Biochemist: The starting design is an 82-residue minibinder: SPPLTAEERQRVWNELLWIHLELSGEVAKYFGKNPSPEIRRLLRRSIRVLRKVDREGISEELLRELAEILVELRREIERGRQ

Its target is an OCP N-terminal domain-containing protein from Cyanobacteriota: MVYTAPNFNTQAIDVTSVTEQFQSLSTDDKLGLLWVAYTEIGRSITPAAPGAARLQFAQGLIDQIKNMSQDQQLQAMRDLANKVSTPVTRAYGVLTNNTKLAFWYQLAELMEAGVVIPVPPSYQLTEKANNTLLAIQSLDFNQQITVLRNAVCDMGIDPLA

How do they fit together?

Structural biologist: Every structure and binding outcome here is a computed prediction, with no experimental measurement behind it. The binder's first helix runs from target Gln56 and Phe57, past Gly60 and Gln64, to Pro87 and Arg90. Its second helix meets target Val94 through Thr96, Thr99, and the loop residues Pro159 and Leu160. Each step is compared with the parent sequence, the best design so far, and a swap is kept only if the variant ranks higher.

Biochemist: What does Q10L/R51I do?

Structural biologist: It is predicted to weaken binding. In the parent, binder Gln10 hydrogen-bonds to the backbone of target Gln56, and binder Arg51 rests against target Val94. Leucine's side chain cannot make that bond, but the variant has no reliable modelled position, and neither swap can be singled out.

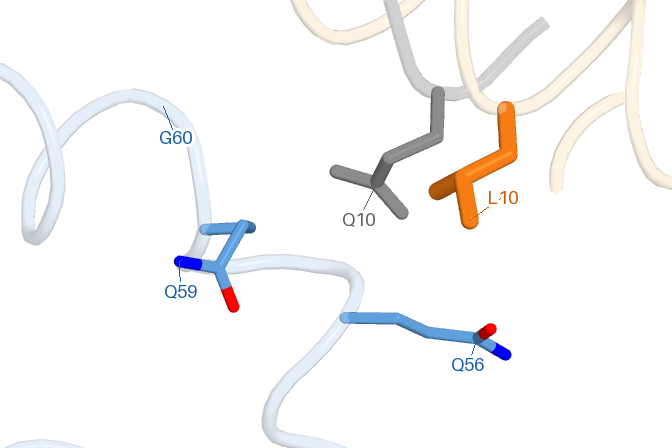
Q10L beside target Gln56, Gln59 and Gly60, with the old side chain gray, the new one orange and target residues blue. The close-ups each come from a single predicted structure, whose polar contacts are dashed; the text goes by what most predictions agree on, which may be fewer bonds.

Biochemist: And W13F, in the first helix?

Structural biologist: Predicted binding is greatly improved, and this becomes the parent sequence. Binder Trp13 hydrogen-bonds to the backbone of target Phe57, whereas Phe13 packs against that residue. Binder Leu17 also gains contact with target Phe57 and Gln64, although hydrogen bonds to target Gly60 and Thr99 are lost. The smaller ring may let the helix settle more snugly.

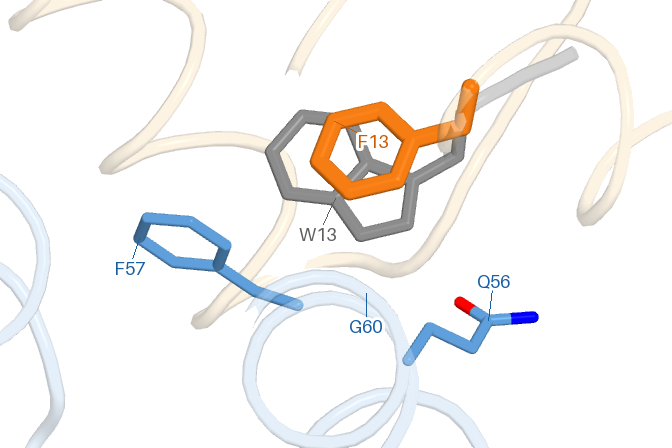
W13F with target Gln56, Phe57 and Gly60.

Biochemist: What about N14F, next door?

Structural biologist: It ranks far lower. Binder Asn14 hydrogen-bonds to target Asp63 and, through its own backbone, to target Gln64. The variant cannot be placed with confidence, but a bulky ring with no hydrogen-bond donor plausibly suits this polar spot poorly.

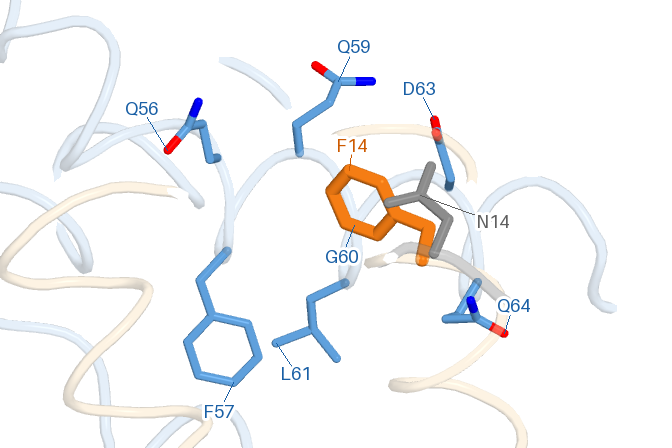
N14F laid onto the parent's pose, near target Gly60, Asp63 and Gln64.

Biochemist: How does L21M fare?

Structural biologist: Predicted binding is weaker. Binder Leu21, in the first helix, lies against target Gln64 and Pro87. Methionine keeps both and also reaches target Leu61, Val88 and Ala91, while binder Leu17, Ser24 and Arg48 give up some packing. Those losses, or the cost of ordering a flexible side chain, may outweigh the added contacts.

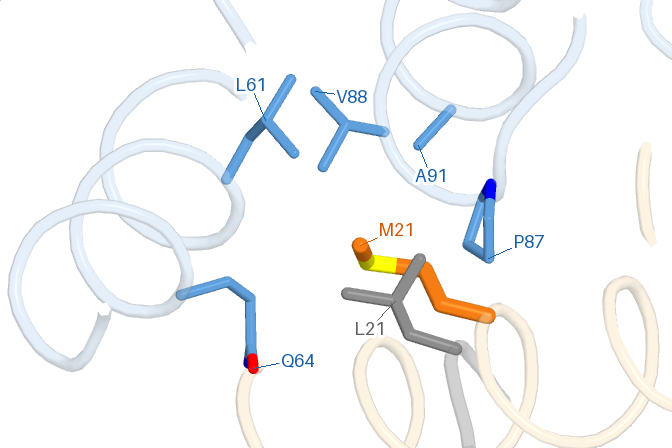
L21M among target Leu61, Gln64, Pro87, Val88 and Ala91.

Biochemist: On the second helix, what comes of D54F?

Structural biologist: It is predicted to destabilize the complex severely. Binder Asp54 touches target Phe57 and Leu95 and hydrogen-bonds to the backbone of target Thr96. Phenylalanine instead meets target Arg54, Val94 and Leu160, and the binder shifts, losing hydrogen bonds to target Gln56 and Gln64. The ring probably cannot fit where aspartate sits.

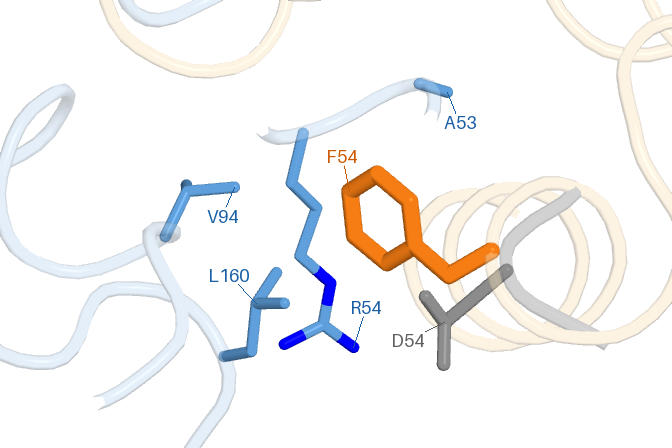
D54F with the old binder laid onto the new pose, beside target Ala53, Arg54, Val94 and Leu160.

Biochemist: Does the charge reversal R44D matter?

Structural biologist: Predicted binding is essentially unchanged, so the parent stays. Binder Arg44, in the second helix, touches target Leu160 and hydrogen-bonds to its backbone. Aspartate keeps only the packing, which suggests that the bond contributes little.

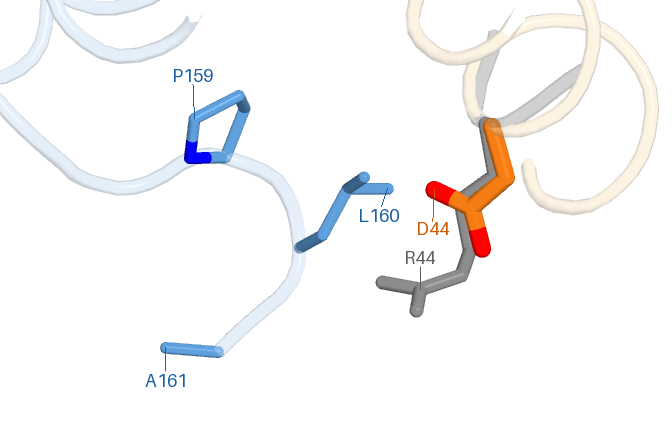
R44D near target Pro159, Leu160 and Ala161.

Biochemist: And R55K, which keeps the charge?

Structural biologist: Predicted binding is reduced. Binder Arg55 reaches from the second helix to hydrogen-bond with the backbone of target Val94, while lysine only grazes target Arg54 and Thr96. Arginine's longer reach and broad hydrogen-bonding tip seem to matter more than charge alone.

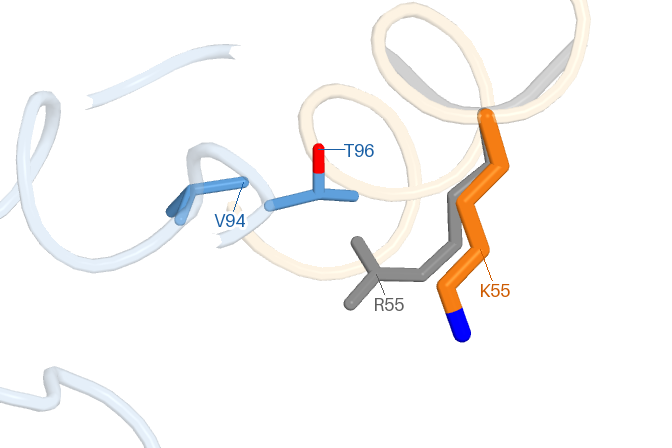
R55K beside target Val94 and Thr96.

Biochemist: What happens with N14R?

Structural biologist: Predicted binding is much weaker. Binder Asn14 bonds to target Asp63, and arginine could in principle pair with that acid, yet no dependable arrangement emerges. Together with N14F, this suggests that there is little room for a large side chain.

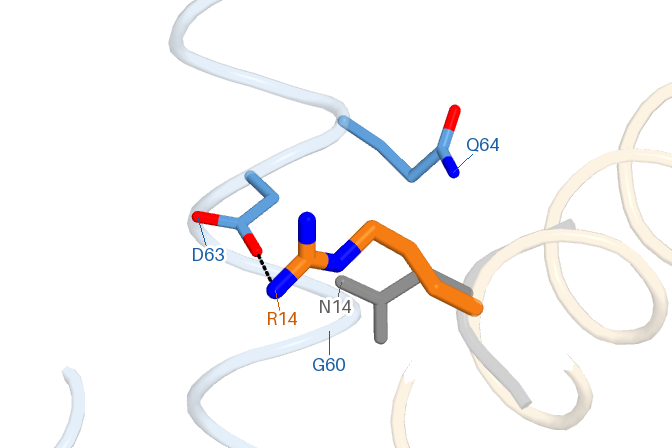
N14R with target Gly60, Asp63 and Gln64.

Biochemist: Where does the step L17K/R55K land?

Structural biologist: It ranks far lower. In the parent, binder Leu17 covers target Phe57, Gly60 and Gln64, and binder Arg55 bonds to target Val94; the variant's contacts are too uncertain to read. R55K alone costs less, so L17K probably adds to the damage, perhaps by burying a charge.

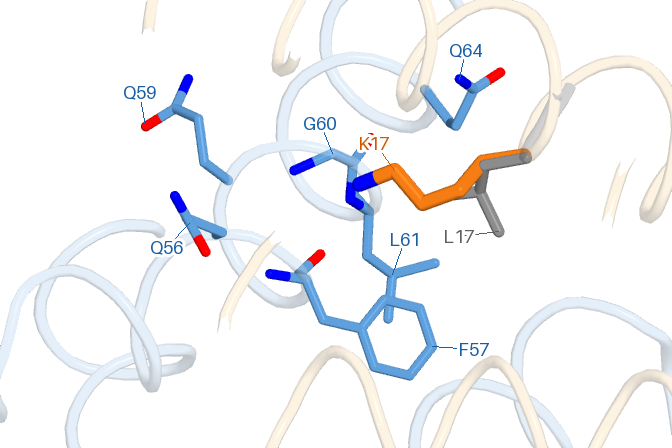
L17K laid onto the parent's pose, near target Phe57, Gly60, Leu61 and Gln64.

Biochemist: What about S24T, farther along the first helix?

Structural biologist: This swap is predicted to weaken binding. Binder Ser24 touches target Pro87 and hydrogen-bonds to target Arg90. Threonine keeps the proline contact but loses the bond, possibly because its extra methyl group turns the hydroxyl away.

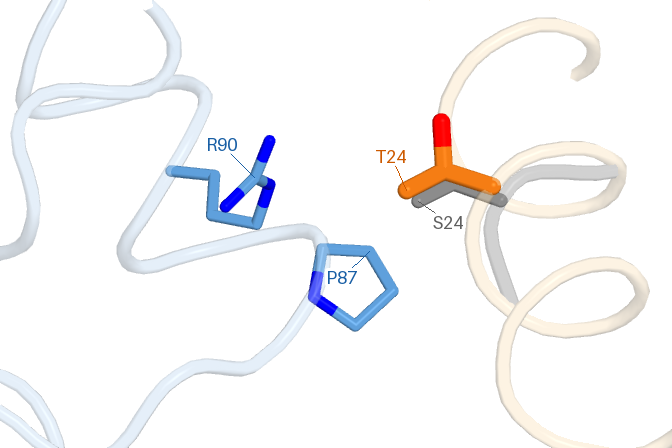
S24T beside target Pro87 and Arg90.

Biochemist: How does W18K/K52R compare?

Structural biologist: Predicted binding is stronger, and both swaps enter the parent sequence. In the first helix, binder Lys18 leans on target Gln64 just as tryptophan does. In the second, neither lysine nor arginine at position 52 makes lasting contact with the target. The contacts don't explain the gain, and neither swap can take the credit alone.

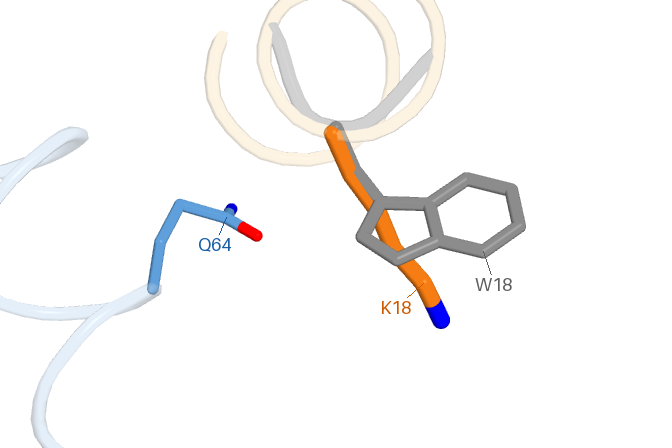
W18K next to target Gln64.

Biochemist: And I58V, in the loop after the second helix?

Structural biologist: It ranks about level and is not kept. Binder Ile58 and Val58 both touch target Gln56 and hydrogen-bond to it through their own backbone, so the slightly shorter side chain apparently serves equally well.

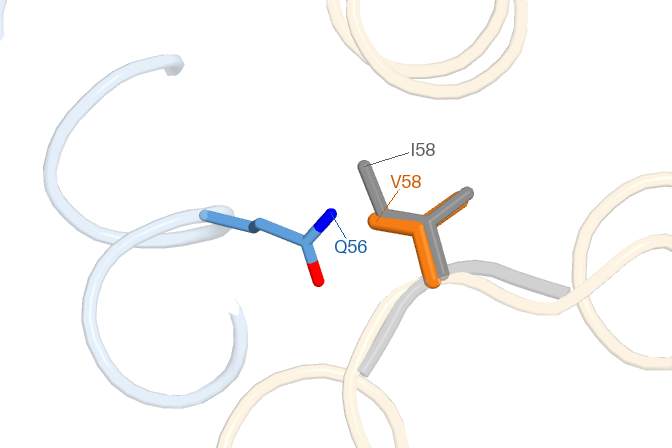
I58V next to target Gln56.

Biochemist: What does D54S do?

Structural biologist: Predicted binding is about the same, so binder Asp54 stays. Serine still touches target Phe57, loses target Leu95, and hydrogen-bonds to the target backbone at Val94 instead of Thr96. Set beside D54F, this suggests that being small and polar matters more here than being negative.

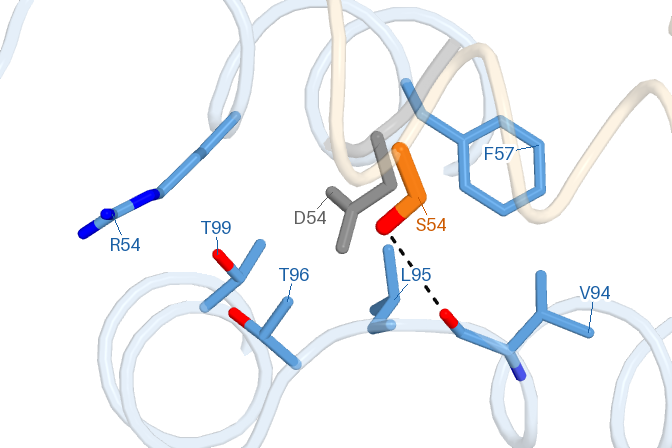
D54S among target Phe57, Val94, Leu95, Thr96 and Thr99.

Biochemist: How about L17S?

Structural biologist: Predicted binding is sharply reduced. Binder Leu17 lies over target Phe57 and Gly60, and with serine the binder finds no convincing placement. Glycine has no side chain, so it likely leaves a hollow on the target helix that leucine fills and a small polar residue cannot.

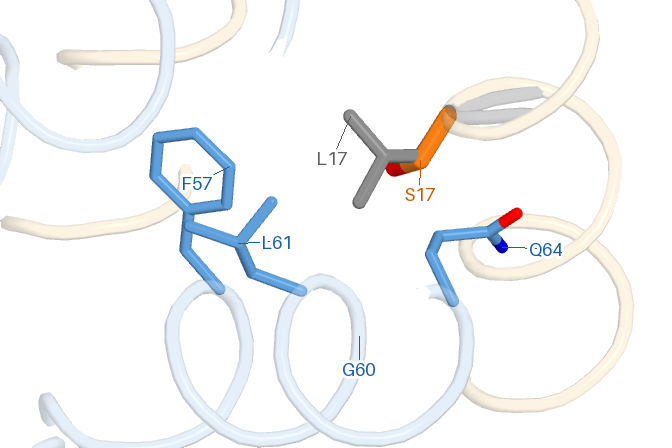
L17S laid onto the parent's pose, with target Phe57, Gly60, Leu61 and Gln64.

Biochemist: What follows from L50Y, in the second helix?

Structural biologist: It is predicted to destabilize the complex considerably. Binder Leu50 contacts target Phe57, and tyrosine adds target Val94. However, binder Ser24 loses its bond to target Arg90, and binder Arg44 and Arg48 lose interactions with target Leu160. The larger ring may act as a wedge, disturbing distant parts of the interface.

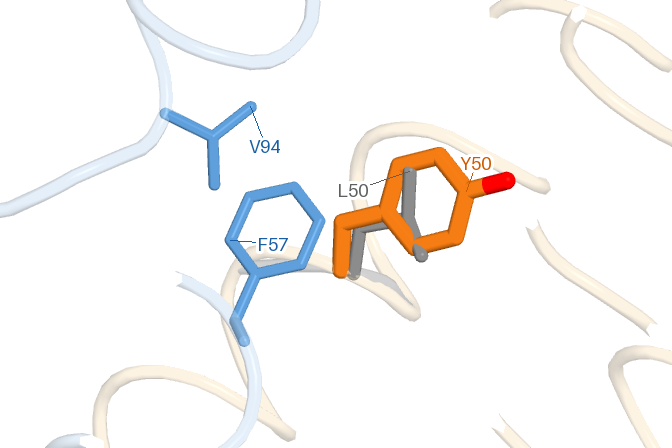
L50Y with target Phe57 and Val94.

Biochemist: And L17A?

Structural biologist: That step ranks far lower. No trustworthy pose shows what replaces the packing of binder Leu17 on target Phe57 and Gly60. Alanine is nonpolar and favors helices, so the likely shortfall is size. With the lysine and serine variants, this points to a need for hydrophobic bulk.

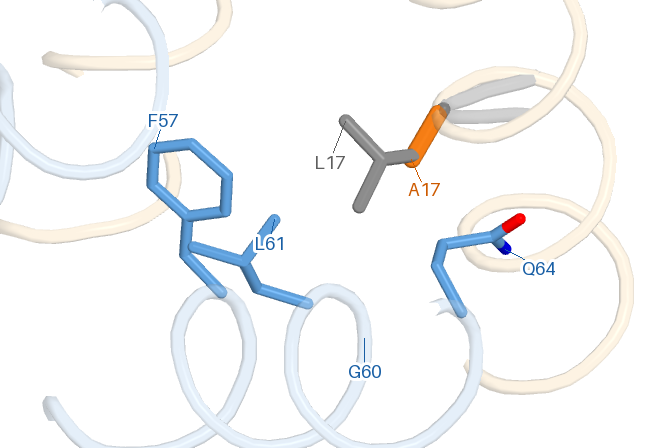
L17A laid onto the parent's pose, with target Phe57, Gly60, Leu61 and Gln64.

Biochemist: What is the effect of S24W?

Structural biologist: Predicted binding is weaker. Binder Trp24 lies against target Pro87 and Arg90 but lacks serine's hydrogen bond to the arginine. Threonine loses that bond too, so packing seems a poor substitute, though both variants also lose the contact between binder Arg48 and target Leu160.

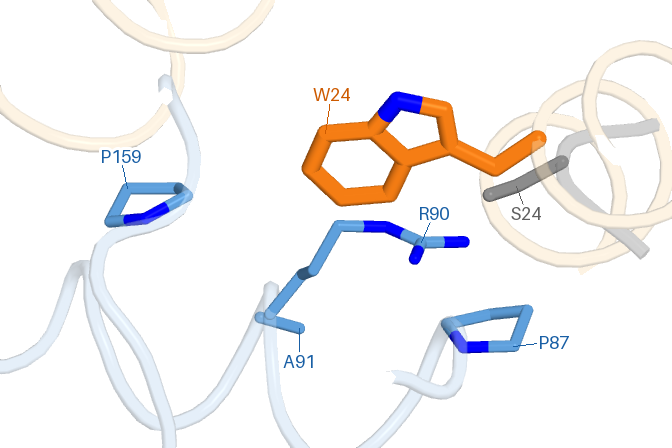
S24W near target Pro87, Arg90, Ala91 and Pro159.

Biochemist: And A28D, a turn along the same helix?

Structural biologist: It is predicted to strengthen binding and is carried forward. Binder Ala28 has no persistent target contact, whereas aspartate forms a salt bridge with target Arg90. That charge pair is the likeliest cause, although binder Val53 also gains contact with target Phe57, and binder Asp54 gains a hydrogen bond to target Thr99.

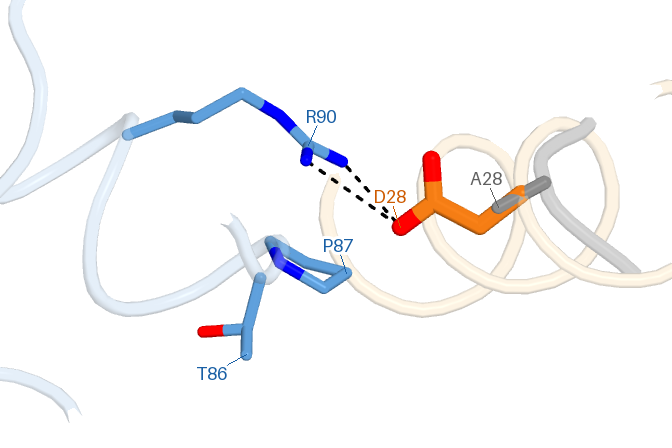
A28D with target Thr86, Pro87 and Arg90.

Biochemist: Which design ranks highest overall?

Structural biologist: The one carrying W13F/W18K/A28D/K52R, with a confidently modelled interface and far stronger predicted binding than the start: SPPLTAEERQRVFNELLKIHLELSGEVDKYFGKNPSPEIRRLLRRSIRVLRRVDREGISEELLRELAEILVELRREIERGRQ

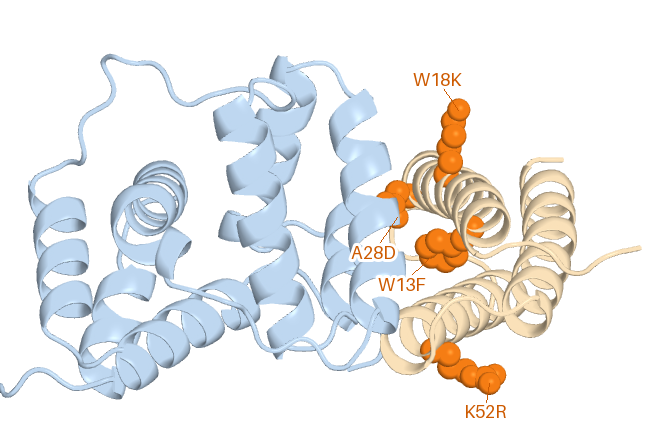
The whole final complex, with the target pale blue, the binder pale orange and side chains that differ from the start as orange spheres.

Biochemist: So what does this target want from a binder?

Structural biologist: The predictions favor a closely fitted hydrophobic center around target Phe57 and Gly60, supplied by binder Phe13, Leu17 and Leu50, with binder Leu21 extending it toward target Pro87. Around that center they favor well-placed polar groups on the binder: a compact Asn14 near target Asp63 and Gln64, Ser24 and Asp28 for target Arg90, and a small polar residue at 54 plus Arg55 for the target backbone from Val94 to Thr96. Binder Lys18 and Arg52 are supported only as a pair, while positions 44 and 58 tolerate the swaps tried.

They disfavor shrinking or charging binder position 17, putting bulky residues at 14, 24 or 54, and enlarging Leu50 to tyrosine. Even the conservative swaps L21M, S24T and R55K rank lower, so a similar side chain or an added contact is worth having only if it preserves the surrounding packing and hydrogen bonds.